The starting design is an antibody Fv directed at an anti-sigma factor antagonist from Leptolyngbyaceae, or possibly one domain of that protein. All structures and binding changes described here are computed predictions, not experimental observations.

Target sequence: MTTMQTFYPKRILSSSTTGDLLDGITRSLEAGIANILVDFQHVMFMDSTGLSALVVALKRVRAVNGRLALCHLNGQAYMVLEHSGLDKVFEIYEAPEGFDRALANSPGEPLAK

Starting Fv, with each chain numbered sequentially: VH: QVQLKESGPGLVAPSQSLSITCTVSGFSLTSYDVNWVRQPPGKGLEWLGMISYDGSTYYNSALKSRLSISKDNSKSQVFLKMNSLHTDDTARYYCARSFLRVINYWGQGTTLTVSS VL: DIQMTQSPASLSASVGETVTITCRASGNIDDVLAWYQQKQGKSPQLLVYYDFVRADGVPSRFSGSGSGTQYSLKINSLQPEDFGSYYCQHGYSYPFTFGGGTKLEIK

Computed backbone of the complex, before any changes:
């Protein structure tokens, strides 16, 4: 029913890798797929450029009334979000299935966790 | 509870040096950055510099030759030194915590007056 | 270095009005922009960061918007506690810089 596009950032989410992520998300939005999942299963480290790119992505997705979610956050990535206060702003799930269920229940509108 | 508190000399003569200590609690200096910001009486905010969690330092370009920031992680203290003071350096000096380029907690500030 | 040009320098408004404060960066700052409120005799306090994210406890009548080099803080339905000074600040690159400030006064 609801189309979702998943992105898998590399081991380090930083200045060298954020351009590819943002370009990919932008192409998905241009193709009309506005439910975006960023799966952190390969990510070991995220710096300030990585964090900034996620915020830019959220802004772009919200501009087309889409939803952006994150999943499989490790301790370091979650700590970065928590220390910046952004853990309260992003939709975060343990695994992709959480976002799939949220979309099925309320397409285009985030569920309370 | 995150707290920062500045302690400085209050009054200093021109051409002398300033030394201000920021004592922090409720967080580790190995996890967060600390910035120095000043505000002359009746004027706006001016960023002076910062020391990051890993010890790297960055400075206001116009003041760089006069500034030095250091810290002691075990004592939870950050230090600002400024040389060759003149009356235009009269201001309230703040230390402020940041994480990944966002300043989110400020000390109460300490006033420095540079007067002969 | 990136400079922040903030306007207006001062603004008079009545309780209940909506006001907008603007900041222009001399180069692209990719939404790495914060807004601070400073009440008379007090330290600055964070209102908004990354352009649009409100800090904890900040009322929804405060909203940030913008992109690239042009950014705004909008305050809807002004309350008595909103009067004071406002500063923007970029964190995109070192050095960080503040805007010149906006003093918001009761009309």
């Amino acid at each position: 029913m609801t189309t979702m596009q998943t992105f898998y950032p590399k081991r380090i989410l930083s200045s060298s890798t954020t351009g590819d992520l943002l370009d990919g998300i932008t192409r998905s939005l241009e193709a009309g797929i506005a439910n975006i999942l960023v799966d952190f299963q390969h990510v070991m480290f995220m710096d300030s450029t990585g964090l900034s790119a996620l915020v830019v992505a959220l802004k772009r997705v919200r501009a087309v009334n889409g939803r952006l979610a994150l999943c499989h956050l490790n301790g370091q990535a979650y700590m970065v979000l928590e220390h910046s206060g952004l853990d309260k702003v992003f939709e975060i799930y343990e695994a992709p299935e959480g976002f799939d269920r949220a979309l099925a229940n309320s397409p285009g509108e985030p569920l309370a966790k | 509870q995150v707290q920062l508190k500045e302690s400085g000399p209050g009054l200093v003569a021109p051409s002398q040096s300033l030394s201000i200590t920021c004592t922090v609690s409720g967080f580790s200096l190995t996890s967060y950055d600390v910035n120095w910001v000043r505000q002359p009486p009746g004027k706006g905010l001016e960023w002076l510099g910062m020391i990051s969690y890993d010890g790297s330092t960055y400075y206001n370009s116009a003041l760089k030759s006069r500034l030095s920031i250091s810290k002691d992680n075990s004592k939870s203290q950050v230090f600002l030194k400024m040389n060759s003071l003149h009356t235009d350096d009269t201001a309230r000096y703040y230390c402020a915590r940041s994480f990944l380029r966002v300043i989110n907690y400020w000390g109460q500030g300490t006033t420095l007056t540079v007067s002969s | 270095d990136i400079q922040m040009t903030q306007s207006p320098a001062s603004l008079s408004a009545s309780v209940g009005e909506t006001v907008t404060i603007t900041c222009r960066a001399s180069g692209n700052i990719d939404d790495v922009l914060a807004w601070y409120q400073q009440k008379q005799g007090k330290s600055p306090q964070l209102l908004v960061y990354y352009d649009f994210v409100r800090a904890d406890g900040v009322p929804s009548r405060f909203s940030g918007s913008g992109s690239g080099t042009q950014y705004s803080l909008k305050i809807n339905s002004l309350q008595p506690e909103d009067f004071g000074s406002y500063y923007c600040q970029h964190g995109y690159s070192y050095p960080f810089t503040f805007g010149g400030g906006t003093k918001l006064e009761i009309k």

The Fv sits against a largely helical face of the target. Light-chain Y50, F52 and V53, in CDR-L2, cover a patch formed by target L51, S52, V55, K59 and L86. The neighboring framework residue Y49 hydrogen-bonds to the backbone of target S84 and touches L86. Light-chain D31 and D51 form salt bridges with target K59, and D56 forms one with K88.

In CDR-H3, heavy-chain L100 rests against target S48, L51 and V80, R101 hydrogen-bonds to S48, and F99 meets V80, H83 and S84. Heavy-chain Y32 also hydrogen-bonds to target H83.

Each variant is made from the incumbent, the best design so far, and its replacements are carried forward only if it improves on that design.

## Variant 1

For light-chain D31→N/Y49→G/D56→E, the interface is predicted to bind far worse, and no reliable bound structure emerges. Asparagine lacks the charge that paired D31 with target K59, while glycine removes the ring and hydroxyl that Y49 presented to S84 and L86. Either loss could matter, but the effects cannot be separated.

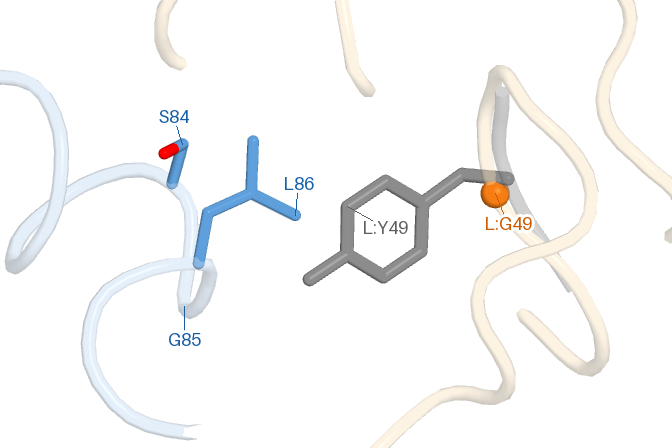
Light-chain Y49→G is overlaid on the earlier pose near target S84, G85 and L86, with the old side chain gray, the new orange and target residues blue. These views use one predicted model apiece and draw its polar contacts as dashes; the description keeps to bonds found in a majority of the models.

## Variant 2

The variant with heavy-chain Y32→R and light-chain Y50→D/F52→A is expected to engage the target much less strongly than the incumbent. Its placement is uncertain, but all the replaced rings were in contact: Y32 with target H83, Y50 with L51, S52, V55 and L86, and F52 with V55 and K59. Charged or very small side chains are probably poor covers for this largely nonpolar surface.

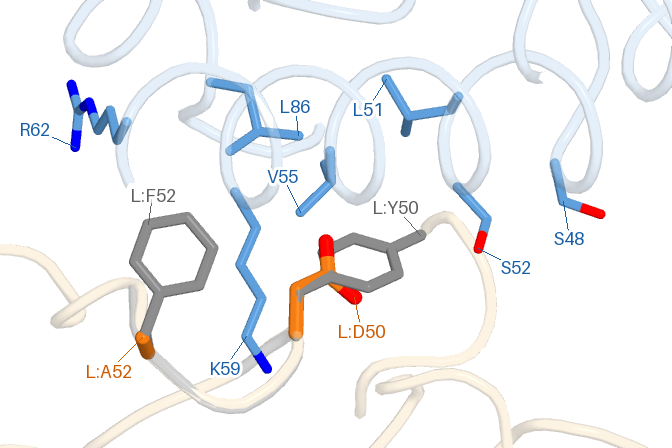
Light-chain Y50→D/F52→A is overlaid on the earlier pose beside target L51, V55, K59 and L86.

## Variant 3

The heavy-chain R101→K variant looks, in the model, like a better binder than the incumbent. Lysine keeps the positive charge with a smaller end group, but only grazes target S48, to which arginine hydrogen-bonded. Elsewhere, light-chain F52 gains contact with target L58. A subtle repositioning may be responsible, though the contacts give no clear explanation. This variant becomes the incumbent.

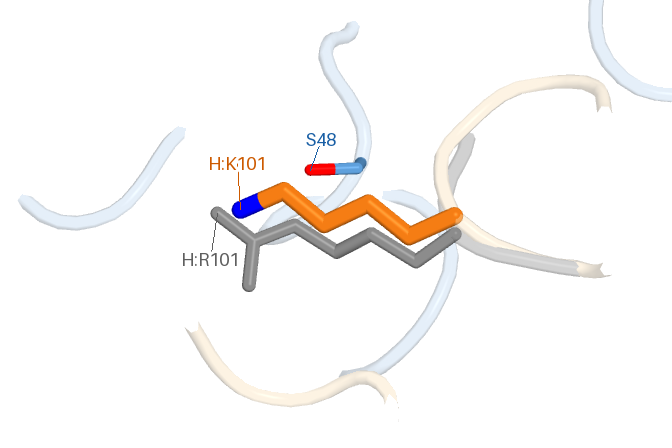
Heavy-chain R101→K is shown beside target S48.

## Variant 4

Once heavy-chain Y53→S and light-chain D31→E/Y92→G are in the sequence, affinity is predicted to be higher. The longer glutamate keeps the salt bridge to target K59 and also reaches V56, while light-chain V53 picks up target V89. Neither tyrosine had a lasting contact, and neither substitute makes one. The extra nonpolar contact may help, but no single replacement can be credited. All three are carried forward.

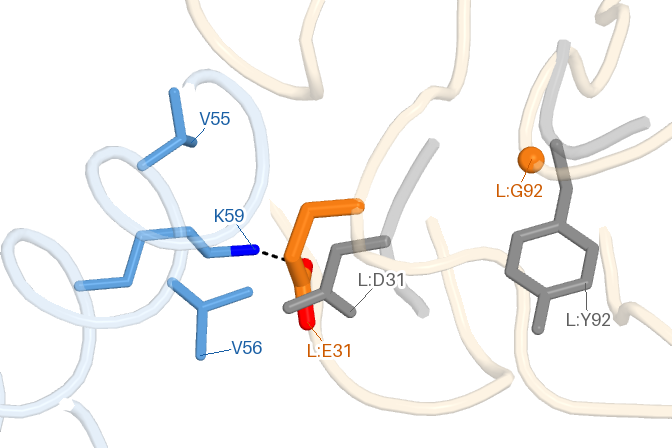
Light-chain D31→E/Y92→G is shown with target V55, V56 and K59.

## Variant 5

With light-chain Y50→R/D51→E/F52→Y, the interface binds far worse in the calculation, which yields no dependable pose. The replacements at 51 and 52 are conservative, although they may disturb the fit around target K59 and V89. Arginine at 50 is the more suspect, since it brings a charge to the site where tyrosine covered target L51, V55 and L86.

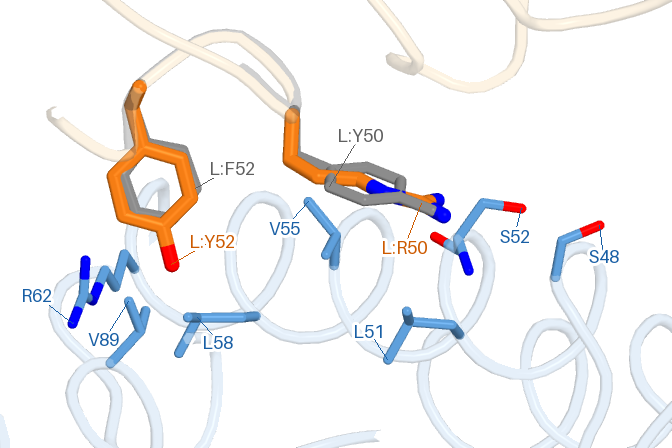
Light-chain Y50→R/F52→Y is overlaid on the earlier pose near target L51, V55, L58 and V89.

## Variant 6

The light-chain D56→E variant is predicted to engage the target about as strongly as the incumbent. By now D56 only brushes target K88, and the longer glutamate restores the salt bridge. Light-chain D30 also gains a backbone hydrogen bond with target S52. An ion pair at the rim may earn little because water solvates both partners well. The replacement is not kept.

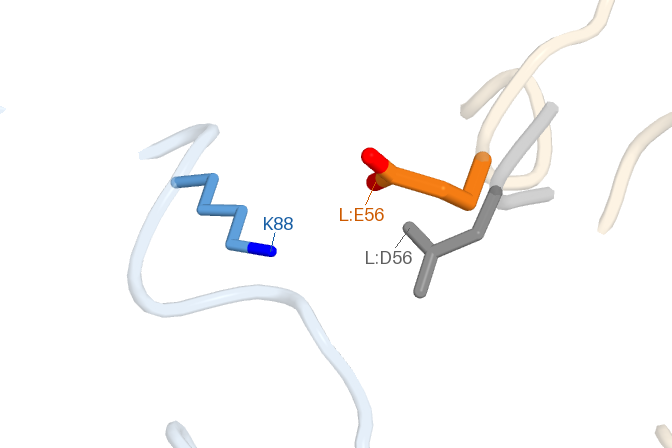
Light-chain D56→E is shown beside target K88.

## Variant 7

The light-chain Y49→W variant looks like a much worse binder in the prediction. Tryptophan touches target S84 but loses the hydrogen bond that tyrosine made to its backbone. Although light-chain D51 gains contact with target K59, other contacts disappear: heavy-chain L100 with target V80, light-chain Y50 with target L51, and light-chain V53 with target V89.

Because this replacement stands alone, it shows that an aromatic ring is not enough at this framework position. The bulkier indole probably both forfeits the hydroxyl's bond and unseats the surrounding interface.

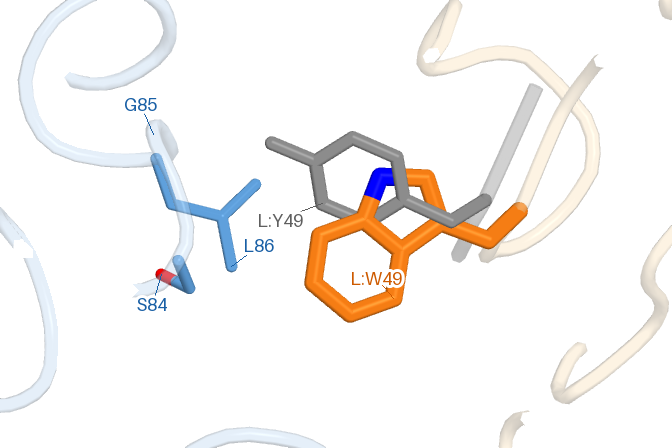
Light-chain Y49→W is shown with target S84, G85 and L86.

## Variant 8

With heavy-chain F99→L and light-chain I29→E/E31→D in place, computed affinity is higher. Leucine gives up the contact F99 made with target H83, and position 29 has no persistent contact before or after. Back as aspartate, position 31 trades its V56 contact and K59 salt bridge for a backbone hydrogen bond with K59.

Around them, light-chain D30 gains a salt bridge with target R60, and heavy-chain K101 settles against target S48 with a hydrogen bond. Light-chain Y50 loses target S52 and V55, and light-chain V53 loses target V89. The gain may be indirect, arising from how the loops sit. The three replacements enter the incumbent together.

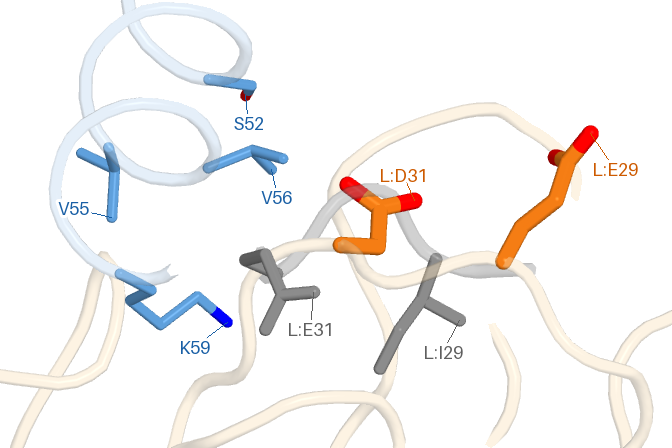
Light-chain E31→D/I29→E is shown with target S52, V55, V56 and K59.

## Variant 9

For light-chain Y49→G/Y50→W/F52→Q, predicted binding is far worse, and the complex cannot be modelled reliably. Glycine cannot supply the side-chain bond to target S84, tryptophan adds bulk where Y50 met L51, S84 and L86, and polar glutamine displaces the ring against V55, K59 and V89. Any of these could spoil the fit.

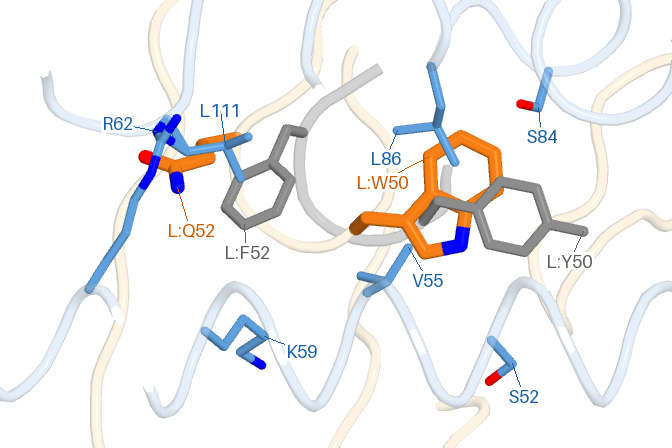
Light-chain Y50→W/F52→Q is shown near target V55, K59, S84 and L86.

## Variant 10

The light-chain F96→L variant is expected to engage the target less strongly than the incumbent. Neither side chain makes sustained contact with the target, yet heavy-chain K101 loses its packing against target S48, while light-chain Y50 regains target V55. This CDR-L3 position typically lies where the two variable domains meet, so the phenylalanine may support CDR-H3 from behind.

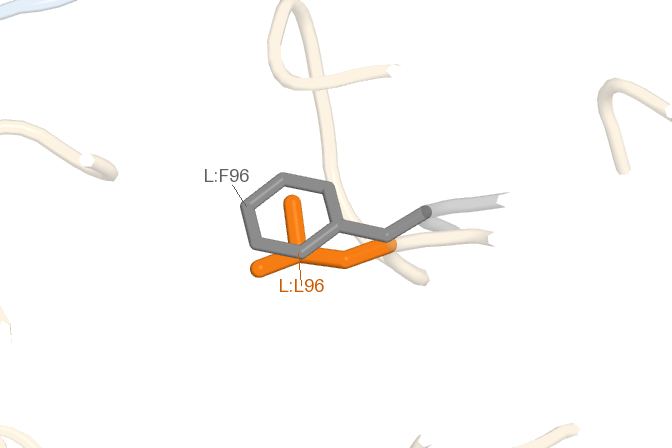
Light-chain F96→L is shown, with no target residue near enough to be drawn.

## Variant 11

The variant with heavy-chain L100→I and light-chain V32→L/F52→E looks like a far worse binder in the model, with no trustworthy placement. Isoleucine changes the branching against target S48, L51 and V80, and leucine enlarges the side chain meeting S52 and V55. Glutamate might complement target K59, but would probably suit V55 and V89 poorly.

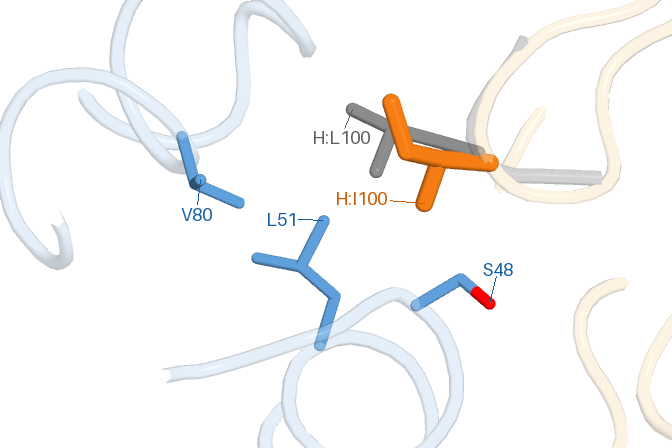
Heavy-chain L100→I is overlaid on the earlier pose beside target S48, L51 and V80.

## Variant 12

Once light-chain D30→E/D51→S/G92→S is introduced, predicted affinity is much lower. E30 keeps the salt bridge to target R60, adds one to K59 and touches V56. Serine at 51 offers K59 a hydrogen bond in place of a salt bridge, and position 92 loses its faint contact with target S52.

Some packing is gained elsewhere, but heavy-chain K101 no longer rests on target S48, nor light-chain Y50 on target S84. One inference is that K59 needs its acidic partner at position 51 specifically, though the other replacements may share the blame.

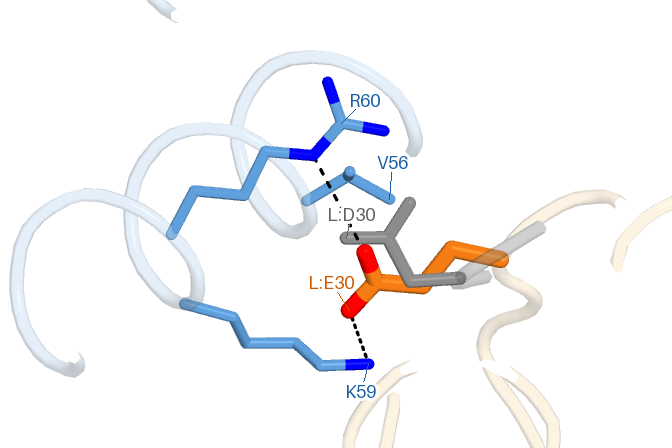
Light-chain D30→E is shown with target V56, K59 and R60.

## Variant 13

For heavy-chain L100→V with light-chain V32→I/Y49→N, the modelled interface binds far worse. I32 preserves the contacts with target S52 and V55. The shorter V100, however, no longer reaches target V80, and N49 falls away from S84. Heavy-chain K101 also loses its hydrogen bond to target S48. Insufficient reach at positions 100 and 49 is a likely cause.

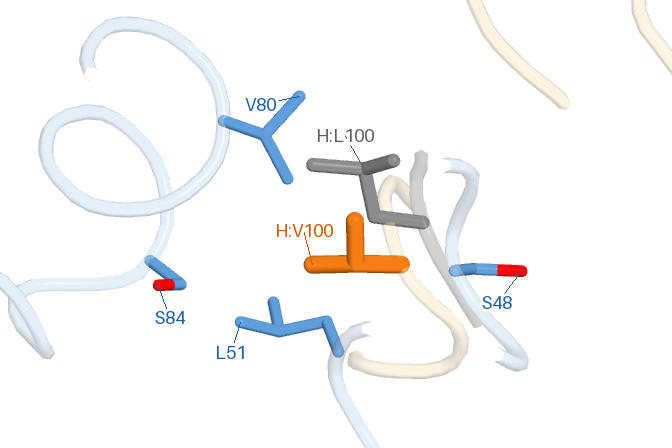
Heavy-chain L100→V is shown with target S48, L51, V80 and S84.

## Variant 14

The variant with heavy-chain L100→V and light-chain D30→S/D31→A is predicted to engage the target much less strongly than the incumbent. Valine retains only target S48, losing L51 and V80. S30 touches target V56 but gives up the R60 salt bridge, while A31 keeps the backbone hydrogen bond with K59. Heavy-chain K101 again loses its bond to target S48. Weaker nonpolar packing and the loss of negative charge may both contribute.

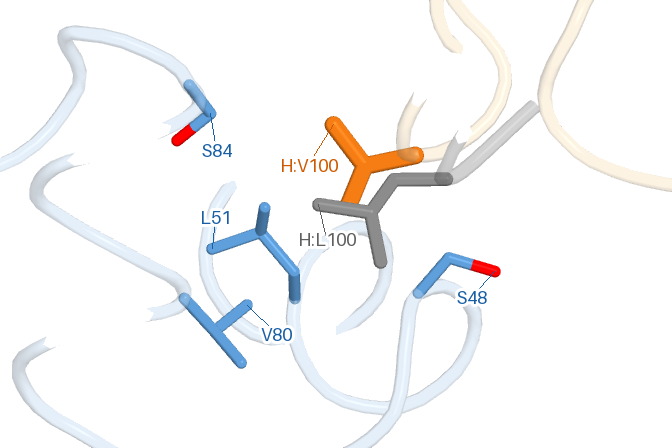
Heavy-chain L100→V is shown in this variant beside target S48, L51, V80 and S84.

## Variant 15

The variant with heavy-chain L100→R and light-chain F52→L/V53→G looks, by calculation, like a much worse binder, and its pose is unresolved. Arginine puts a charge where leucine met target L51 and V80. The light-chain replacements shrink the side chains that covered target V55, V89 and L86. Both parts of the nonpolar interface are probably compromised.

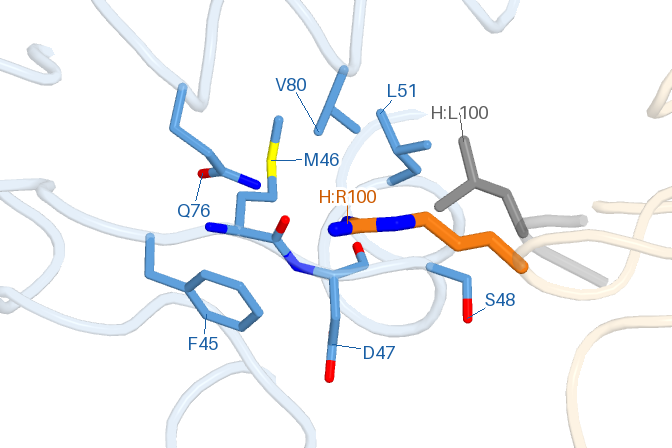
Heavy-chain L100→R is overlaid on the earlier pose near target D47, S48, L51 and V80.

## Variant 16

With light-chain D31→K/V32→D/V53→L in the sequence, affinity is expected to be far lower, and no convincing complex is obtained. Lysine brings positive charge close to target K59, and aspartate places a carboxylate where valine touched S52 and V55. Leucine may crowd target L86, although repulsion and charge burial could suffice to explain the result.

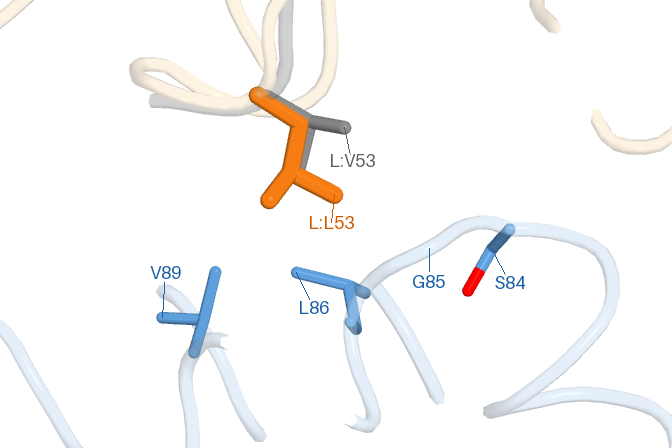
Light-chain V53→L is overlaid on the earlier pose near target S84, L86 and V89.

## Variant 17

For heavy-chain L100→W with light-chain Y49→R/D51→L, the interface is predicted to bind far worse, with no well-defined arrangement. Tryptophan may be too large for the site by target L51 and V80. Arginine displaces the tyrosine bonded to target S84, and leucine removes the charge paired with K59. Their individual costs are unknown.

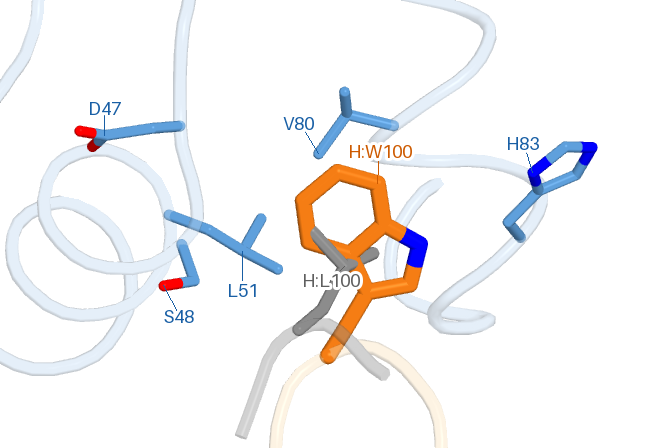
Heavy-chain L100→W is shown with target S48, L51, V80 and H83.

## What the target favors

The best design overall is variant 8, which has a confidently modelled interface and is predicted to bind far better than the start. It carries heavy-chain Y53→S/F99→L/R101→K and light-chain I29→E/Y92→G, with light-chain position 31 restored to aspartate.

Final Fv: VH: QVQLKESGPGLVAPSQSLSITCTVSGFSLTSYDVNWVRQPPGKGLEWLGMISSDGSTYYNSALKSRLSISKDNSKSQVFLKMNSLHTDDTARYYCARSLLKVINYWGQGTTLTVSS VL: DIQMTQSPASLSASVGETVTITCRASGNEDDVLAWYQQKQGKSPQLLVYYDFVRADGVPSRFSGSGSGTQYSLKINSLQPEDFGSYYCQHGGSYPFTFGGGTKLEIK

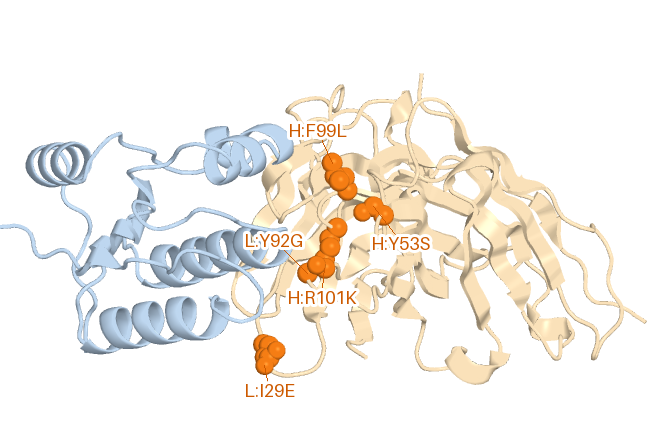
The final complex is shown with the target pale blue, the binder pale orange and the side chains that differ from the start as orange spheres.

The predictions favor closely fitted nonpolar side chains over the target's helical face. These are heavy-chain L100 against target L51 and V80, and light-chain V32, Y50, F52 and V53 across target L51, V55, L86 and V89. Evidence for these comes from combined replacements, so their individual importance is uncertain. Single replacements give firmer support for tyrosine over tryptophan at light-chain 49, bonded to the backbone of target S84, and for lysine over arginine at heavy-chain 101, beside target S48. They also favor phenylalanine over leucine at light-chain 96, away from the target.

Along the basic edge, the predictions favor acidic residues, with light-chain D51 paired to target K59 and D30 to R60. Light-chain position 31 accommodates aspartate or glutamate, and restoring the salt bridge to target K88 brings no predicted benefit. The changes to avoid appear to be charge on the nonpolar patch, positive charge near target K59, and side chains too short or too bulky at heavy-chain 100 and light-chain 49.